Side-chain swaps in an antibody against a cold-shock protein

The target is a cold-shock protein from Pseudomonadota: MPVGTVKFFNADKGYGFIAPDGGGEDSFVHISAVQAAGMQTLNKEQRLSYEVETGRNGKKSATNLESA

The starting antibody Fv, numbered sequentially along each chain, is: VH: QVQLVESGGGVVRPGRSLRLSCAASGFTFSLYDMNWVRQAPGKGLEWVAYINKDGSETYYRDSVKGRFTISRDDSKNTLYLQMNSLRTEDTAVYYCAREYLFALGVGQRIGILDVWGLGTTVTVSS VL: DIVMTQSPLSLSVTPGEPASISCRSSQSLLEENGVESLDWYLQKPGHSPQLLIYLGFARASGVPDRFSGSGSGTEYTLKISRVEAEDVGVYYCMQLFQYPATFGQGTKLEIK

Co-folded model of the target and the binder:
Amino acid sequence: MPVGTVKFFNADKGYGFIAPDGGGEDSFVHISAVQAAGMQTLNKEQRLSYEVETGRNGKKSATNLESA
Amino acid sequence: QVQLVESGGGVVRPGRSLRLSCAASGFTFSLYDMNWVRQAPGKGLEWVAYINKDGSETYYRDSVKGRFTISRDDSKNTLYLQMNSLRTEDTAVYYCAREYLFALGVGQRIGILDVWGLGTTVTVSS
Amino acid sequence: DIVMTQSPLSLSVTPGEPASISCRSSQSLLEENGVESLDWYLQKPGHSPQLLIYLGFARASGVPDRFSGSGSGTEYTLKISRVEAEDVGVYYCMQLFQYPATFGQGTKLEIK
Repeated sequence: MPVGTVKFFNADKGYGFIAPDGGGEDSFVHISAVQAAGMQTLNKEQRLSYEVETGRNGKKSATNLESA
Repeated sequence: QVQLVESGGGVVRPGRSLRLSCAASGFTFSLYDMNWVRQAPGKGLEWVAYINKDGSETYYRDSVKGRFTISRDDSKNTLYLQMNSLRTEDTAVYYCAREYLFALGVGQRIGILDVWGLGTTVTVSS
Repeated sequence: DIVMTQSPLSLSVTPGEPASISCRSSQSLLEENGVESLDWYLQKPGHSPQLLIYLGFARASGVPDRFSGSGSGTEYTLKISRVEAEDVGVYYCMQLFQYPATFGQGTKLEIK
């Protein structure tokens, strides 16, 4: 399970990015995944564990968010 | 301290060649796409060339295509721009820039030029 | 090619007053996840460019909150709520939505 830090989250636009520990590509997170985890938004510098899923259209996103 | 330092600029006559180098430090160079951007004296910024992290994909602005070659050597943490058949309109400060990539699926590219080098000056004149 | 058009090309601003710079793209920079591929750079006199705002709105590290970006699709705006002397330089919008990557013409900001 990757662990990372929220780079930003914009609730008005409905998305943000999580920077993985150890570097590499930031992970896209949609507001629907935030709501599915029982949260209303994410805060900059918030620590999370998550999974990265690739959808049928090839889009990657962070899912199964938990506080870390 | 992420840093990019260009070198290899100079004064040359039209038709000659130069090879620019960009030394990278403070980050894992092999994980990032790289770009060259230039700026003619008193003018705006102009993108020149792109190379992806594994070197399999390159793009060039039309005015340099066929004359310039972007390449990288990850074992030396170095980006290169080979500039052949130089013209006076190639006179500029040349910057290398690191492209930070946001993980999305296939399709449109989402990158930003988050780290820029100090620049190296190329002057092409008779 | 995506054409990036900035306006105005030059600004002269009294310190403490706001400034606004517009950038229009010849085609949409919005990808299907809702991410805007529009970035703003500042080149201070004698320096290399530095990233200021990315993805249309997000401030780069160390950028004061008096800088903000907004817009969508083909129309983007950079705002400075209170201009300070250190803000002088040339501001560029840029797209990396598709190659060739392209910049706006630049907007020179001066203090009067």

Every structure and binding outcome here comes from prediction, not measurement.

The first candidate makes the swap N33L in light-chain CDR-L1, where the asparagine rests against target F28. Relative to the starting design, N33L probably binds better, and it becomes the running best. The leucine keeps F28 and also reaches target K59, although a heavy-chain salt bridge to target E25 is lost. A nonpolar side chain likely suits the aromatic ring and the lysine's hydrocarbon stem.

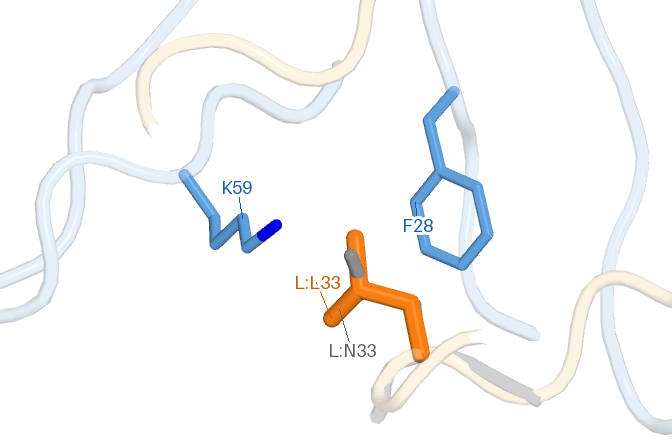
Light-chain N33L beside target F28 and K59, with the old side chain gray, the new one orange and target residues blue. In every panel, a dashed line is a polar contact in that particular model; the description keeps to bonds found in a majority of the models.

Next comes light-chain A58V, at a CDR-L2 alanine touching target F8. Against the running best, the swap is predicted to make a better binder, and it is kept. Valine meets the same ring, and neighboring light-chain F57 gains contact with target Y15. The extra methyl groups may fill the space beside F8 more snugly.

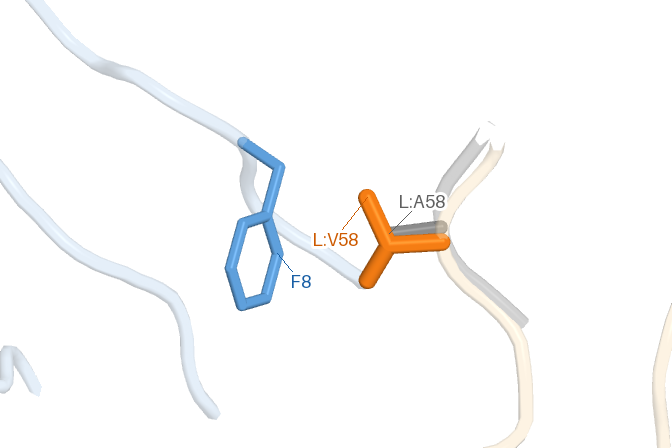
Light-chain A58V beside target F8.

The third candidate combines heavy-chain A103N, V106I and Q108D, all in CDR-H3, with light-chain S37A. Beforehand, A103 touches target E25, V106 makes backbone hydrogen bonds with target G58 and K59, Q108 grazes K59, and S37 has no lasting contact. One would expect this variant to bind more tightly than the running best, and all four swaps go forward. N103 hydrogen-bonds to E25, I106 keeps the bond to G58, and A37 stays off the target. D108 lies against K59 and forms a salt bridge, while light-chain E31 loses its own bridge to that lysine. The new polar contacts are plausible contributors, but no swap is isolated.

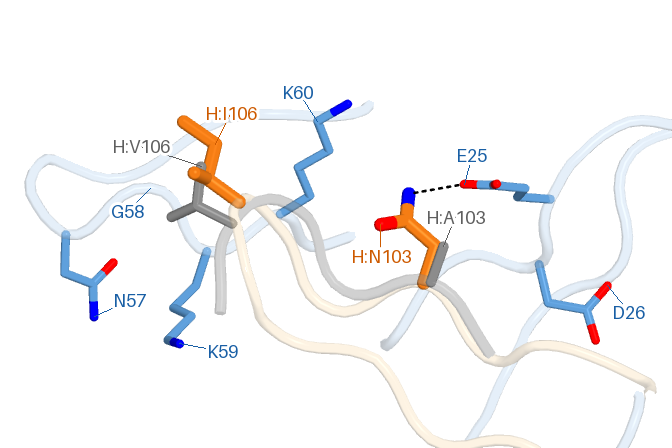
Heavy-chain A103N and V106I with target E25, D26 and N57 through K60.

Heavy-chain F102W enlarges a CDR-H3 ring that lies against target K7 and F17. The probable effect on binding is a wash, so F102 stays. Tryptophan retains F17 and trades K7 for a hydrogen bond to target D26, while heavy-chain N103 loses its bond to target E25. The gains and losses may cancel.

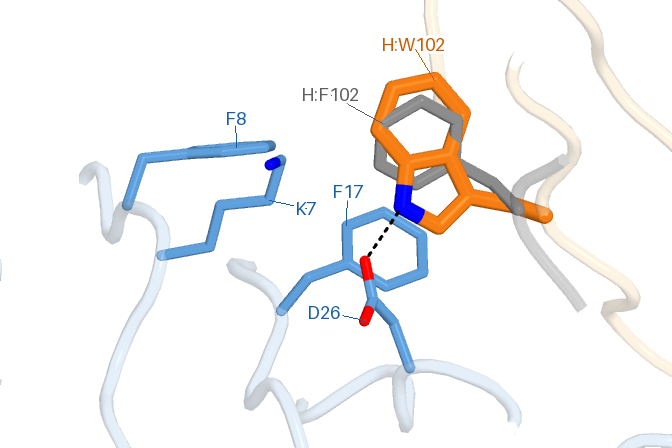
Heavy-chain F102W among target K7, F8, F17 and D26.

The fifth candidate carries heavy-chain K53R, L104V and D108I with light-chain L33D. K53, in CDR-H2, only brushes target E25, whereas L104 sits on target F17 and F28 and bonds to the backbone of target K60. D108 pairs with target K59, and L33 touches F28 and K59. When these swaps enter the running best, predicted binding is greatly weakened, and they are dropped. R53 remains marginal, V104 loses its hold on the rings and K60, and I108 leaves the target. D33 forms a salt bridge with K59, which apparently cannot offset those losses.

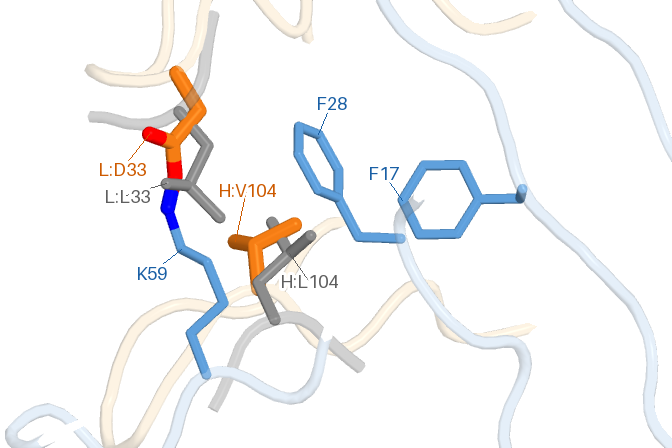
Heavy-chain L104V and light-chain L33D with target F17, F28 and K59.

Heavy-chain D108E lengthens the acid paired with target K59, while light-chain Y54L replaces a framework tyrosine touching target K7. Relative to the running best, this pair probably binds far worse and is set aside. E108 keeps the salt bridge but no longer lies snugly against the lysine, and L54 makes no steady contact. Either a poorer fit of the longer acid or removal of the ring could be responsible.

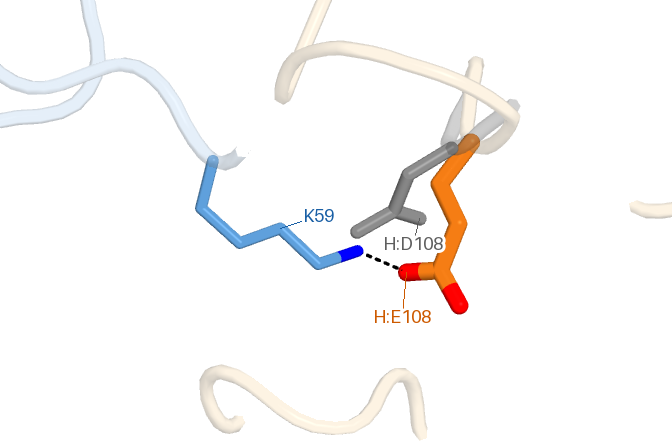
Heavy-chain D108E beside target K59.

Heavy-chain E99L in CDR-H3 and light-chain A101G in CDR-L3 change two residues with no sustained target contact. Against the running best, they are predicted to yield a better binder, and both are adopted. Neither new residue engages the target. Elsewhere, target K13 gains a salt bridge with light-chain E36 and a hydrogen bond with the backbone of light-chain G71, while light-chain Y54 leaves target K7. The loops may settle differently, but the contacts do not show how, or which swap matters.

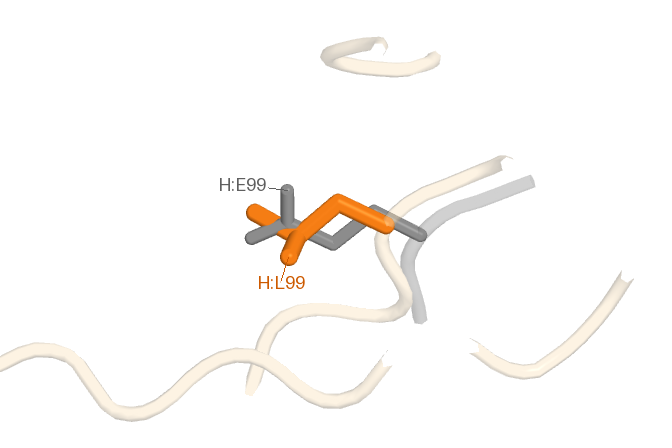
Heavy-chain E99L, with no target residue near enough to draw.

Light-chain G34Y puts a ring on a CDR-L1 glycine that skims target Y15. One would expect this variant to bind more weakly than the running best, so glycine remains. The tyrosine still only skims Y15, and light-chain E36 and G71 lose their links to target K13. Glycine may permit a loop shape that supports those links.

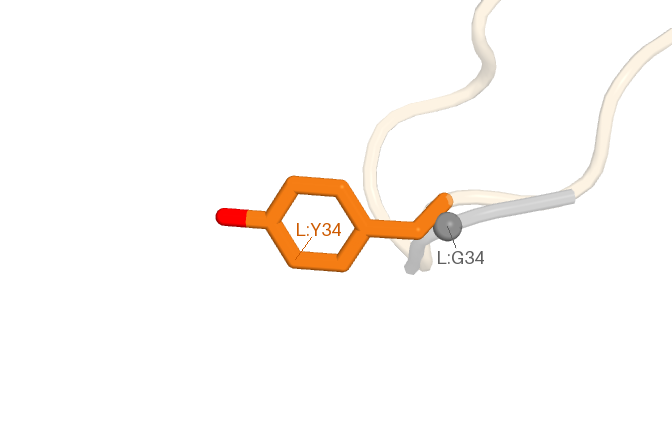
Light-chain G34Y, with no target residue near enough to draw.

Light-chain E32D shortens a CDR-L1 acid that rests against target K59 and pairs with its charge. The probable result is no real change in binding, and E32 is retained. Aspartate preserves both interactions, suggesting that this position tolerates either length of acid.

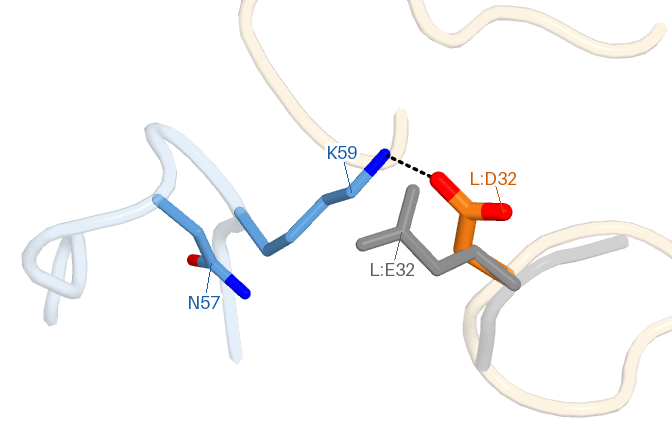
Light-chain E32D with target N57 and K59.

Heavy-chain D108N replaces the other acid on target K59 with a neutral amide of similar size. When it is introduced into the running best, modelled binding is sharply weakened, and the swap is rejected. Asparagine hardly reaches K59, and light-chain E36 and G71 release target K13. Light-chain E31 picks up a bridge to K59, apparently without making up the loss. Because shape changes so little, this single swap points to the importance of negative charge at heavy-chain position 108.

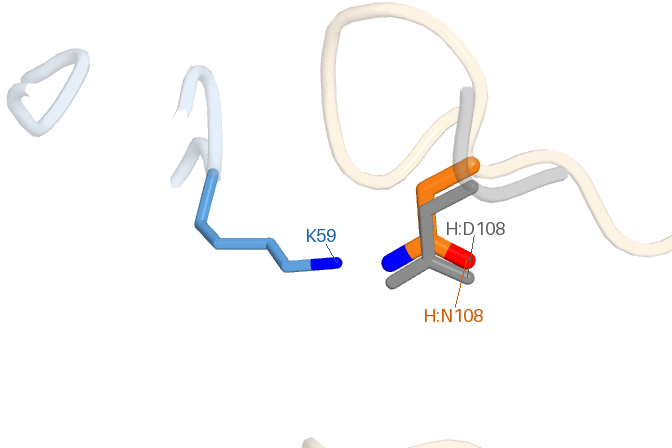
Heavy-chain D108N beside target K59.

The eleventh candidate joins heavy-chain Y100R and G105S to light-chain L33F and V58Y. In CDR-H3, Y100 touches target K7 and hydrogen-bonds to target D26, while G105 grazes target G58 through K60. L33 contacts target F28 and K59, and V58 contacts target F8. Relative to the running best, the combination probably binds far worse and is discarded. R100 pairs with D26 but brings its positive charge close to K7. S105 remains peripheral, F33 loses F28, and Y58 adds hydrogen bonds to target N10 and Y15. Both salt bridges to K59 disappear, a loss that, together with the repulsion, may outweigh the new bonds.

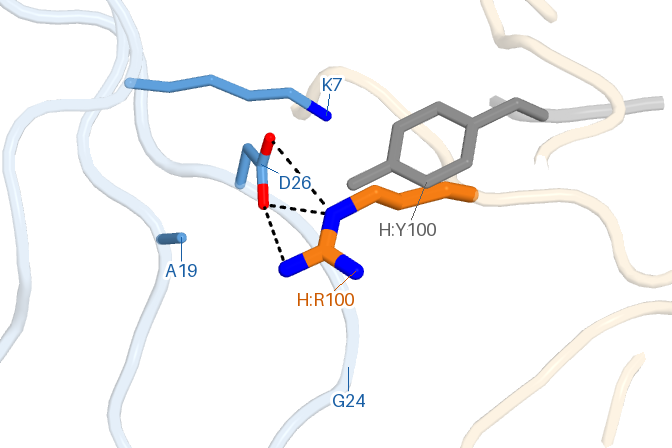
Heavy-chain Y100R among target K7, A19, G24 and D26.

Another candidate combines heavy-chain Y100F and L104F with light-chain G34H and V35T. Y100 bonds to target D26, L104 covers target F17 and F28, G34 brushes target Y15, and V35 rests on Y15 and F28. Against the running best, this set is predicted to make a much poorer binder and is not kept. Lacking the hydroxyl, F100 loses the D26 bond. F104 reaches all three rings, but its backbone bond to target K60 is gone, as is that of heavy-chain I106 to target G58. H34 makes only glancing contact, and T35 loses F28. Extra aromatic contact seems not to repay these losses, though the blame cannot be divided.

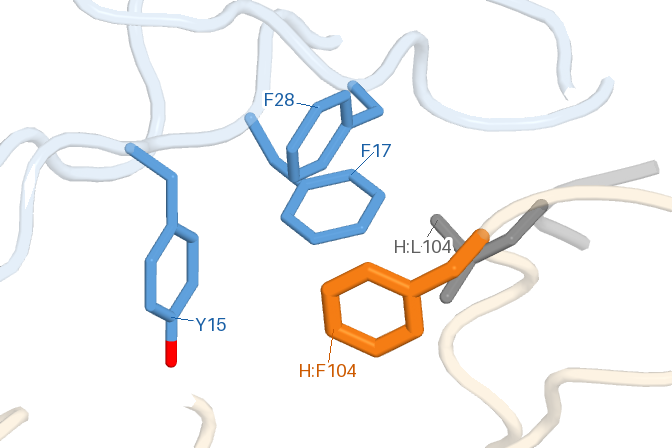
Heavy-chain L104F with target Y15, F17 and F28.

Light-chain E32L places a nonpolar side chain where glutamate forms a salt bridge with target K59. The probable effect is impaired binding, so glutamate stays. Leucine still touches the lysine, and only the bridge is lost. Together with the tolerated aspartate, this suggests that charge matters here more than exact shape.

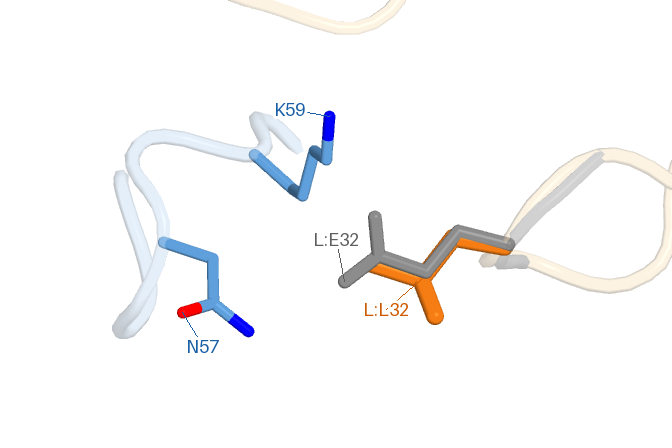
Light-chain E32L with target N57 and K59.

Light-chain F57E substitutes an acid for the CDR-L2 ring that contacts target F8, N10, K13 and Y15. When it enters the running best, predicted binding falls steeply, and F57 is retained. Glutamate hydrogen-bonds to N10 and pairs with K13, but gives up F8 and Y15, and packing on target F28 and K59 thins as well. Exposed polar bonds, which compete with water, are probably a poor exchange for a broadly packed ring.

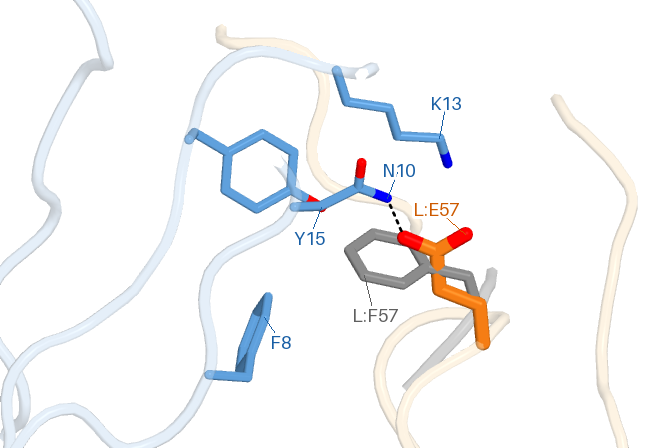
Light-chain F57E among target F8, N10, K13 and Y15.

Light-chain V35I adds one carbon to the CDR-L1 residue lying on target Y15 and F28. Relative to the running best, it probably binds about the same, and valine stays. Isoleucine also reaches target F17, but heavy-chain I106 loses its backbone bond to target G58, perhaps an even trade.

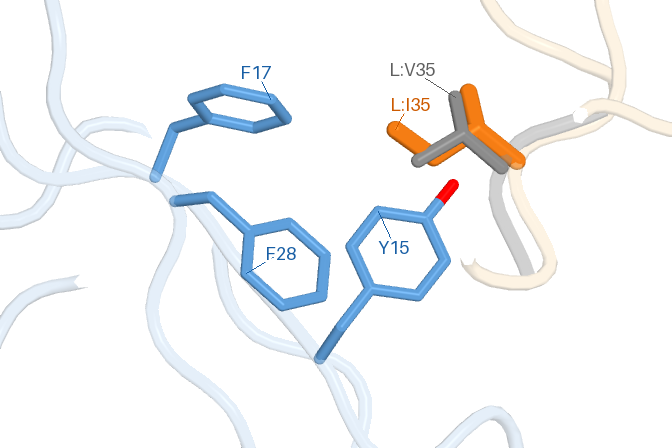
Light-chain V35I with target Y15, F17 and F28.

Light-chain E32Q and F57D alter, respectively, an acid paired with target K59 and the ring spanning target F8, N10, K13 and Y15. Against the running best, they are predicted to leave a far poorer binder, and neither goes forward. Q32 touches K59 without a salt bridge, while D57 bonds to N10 and K13 but abandons both aromatic residues. Each loss echoes an earlier single swap, so both likely contribute.

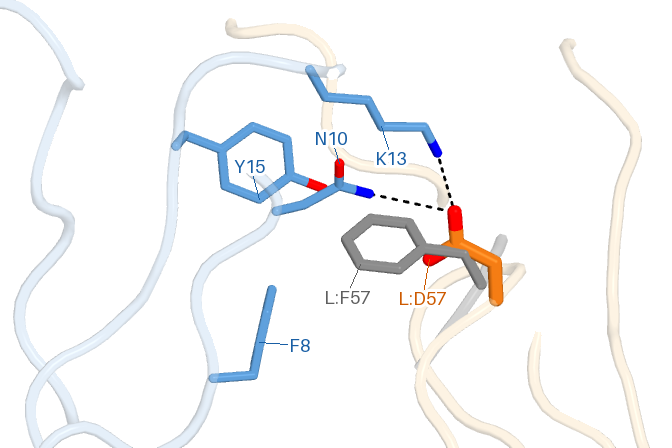
Light-chain F57D among target F8, N10, K13 and Y15.

Heavy-chain L104G and G105L move a leucine one step along CDR-H3, from its seat on target F17 and F28 to a position that grazes target G58 through K60. One would expect this variant to bind much more weakly than the running best, and it is dropped. L105 touches target K59, but neither position now covers the rings, and the loop's backbone bonds to G58 and K60 vanish. The leucine's value appears to depend on its exact placement, although moving the glycine may also reshape the loop.

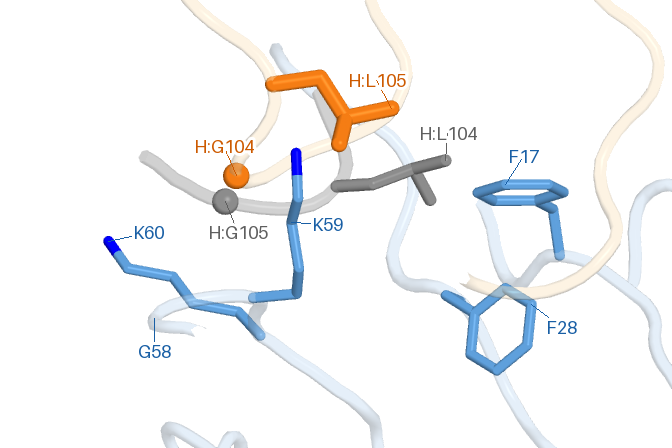
Heavy-chain L104G and G105L with target F17, F28, G58, K59 and K60.

Light-chain V35W sets a double ring where valine meets target Y15 and F28. The probable result is a large impairment of binding, so valine remains. Tryptophan keeps both contacts, but heavy-chain Y100 and F102 leave target K7, and heavy-chain N103 loses its bond to target E25. Despite some new contacts elsewhere, the bulk may shift the target against CDR-H3 more than isoleucine does.

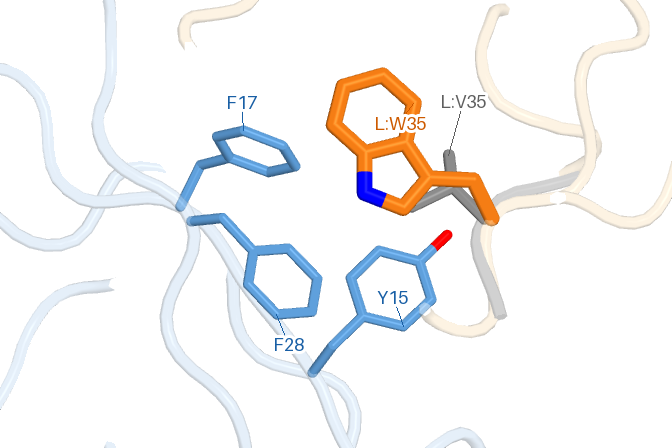
Light-chain V35W with target Y15, F17 and F28.

The best design overall is the seventh candidate, which has a confidently modelled interface and is predicted to bind far better than the start. It carries heavy-chain E99L, A103N, V106I and Q108D with light-chain N33L, S37A, A58V and A101G.

Its sequence is: VH: QVQLVESGGGVVRPGRSLRLSCAASGFTFSLYDMNWVRQAPGKGLEWVAYINKDGSETYYRDSVKGRFTISRDDSKNTLYLQMNSLRTEDTAVYYCARLYLFNLGIGDRIGILDVWGLGTTVTVSS VL: DIVMTQSPLSLSVTPGEPASISCRSSQSLLEELGVEALDWYLQKPGHSPQLLIYLGFVRASGVPDRFSGSGSGTEYTLKISRVEAEDVGVYYCMQLFQYPGTFGQGTKLEIK

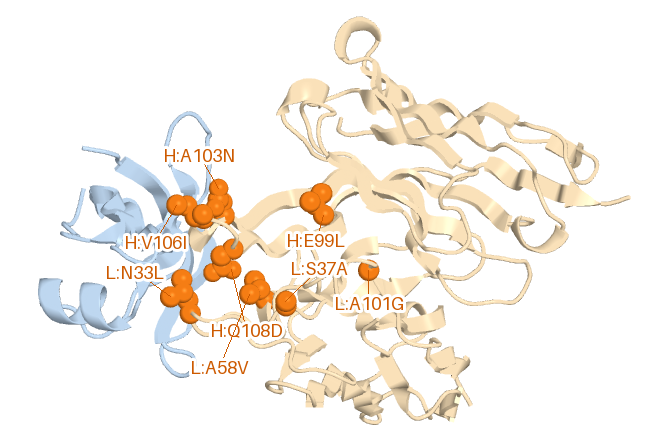
The whole final complex, with the target pale blue, the binder pale orange and side chains that differ from the start as orange spheres.

The predictions favor a binder that covers the target's aromatic F8, Y15, F17 and F28 with nonpolar side chains of fitting size. Heavy-chain F102 and L104 and light-chain L33, V35, L55, F57 and V58 supply that cover. Tryptophan at heavy-chain 102 and isoleucine at light-chain 35 are tolerated without gain.

Around this patch, they favor two acids on target K59: aspartate at heavy-chain 108 and either glutamate or aspartate at light-chain 32. The favored model also has hydrogen bonds from heavy-chain Y100 and N103 to target D26 and E25, CDR-H3 backbone pairing with target G58 and K60, and light-chain E36 and G71 holding target K13.

The predictions argue against neutralizing either acid on K59, exchanging light-chain F57 for an acid, or placing large rings at light-chain 34 or 35. Changes to heavy-chain Y100 and L104 also look unfavorable, though that evidence comes only from combined swaps.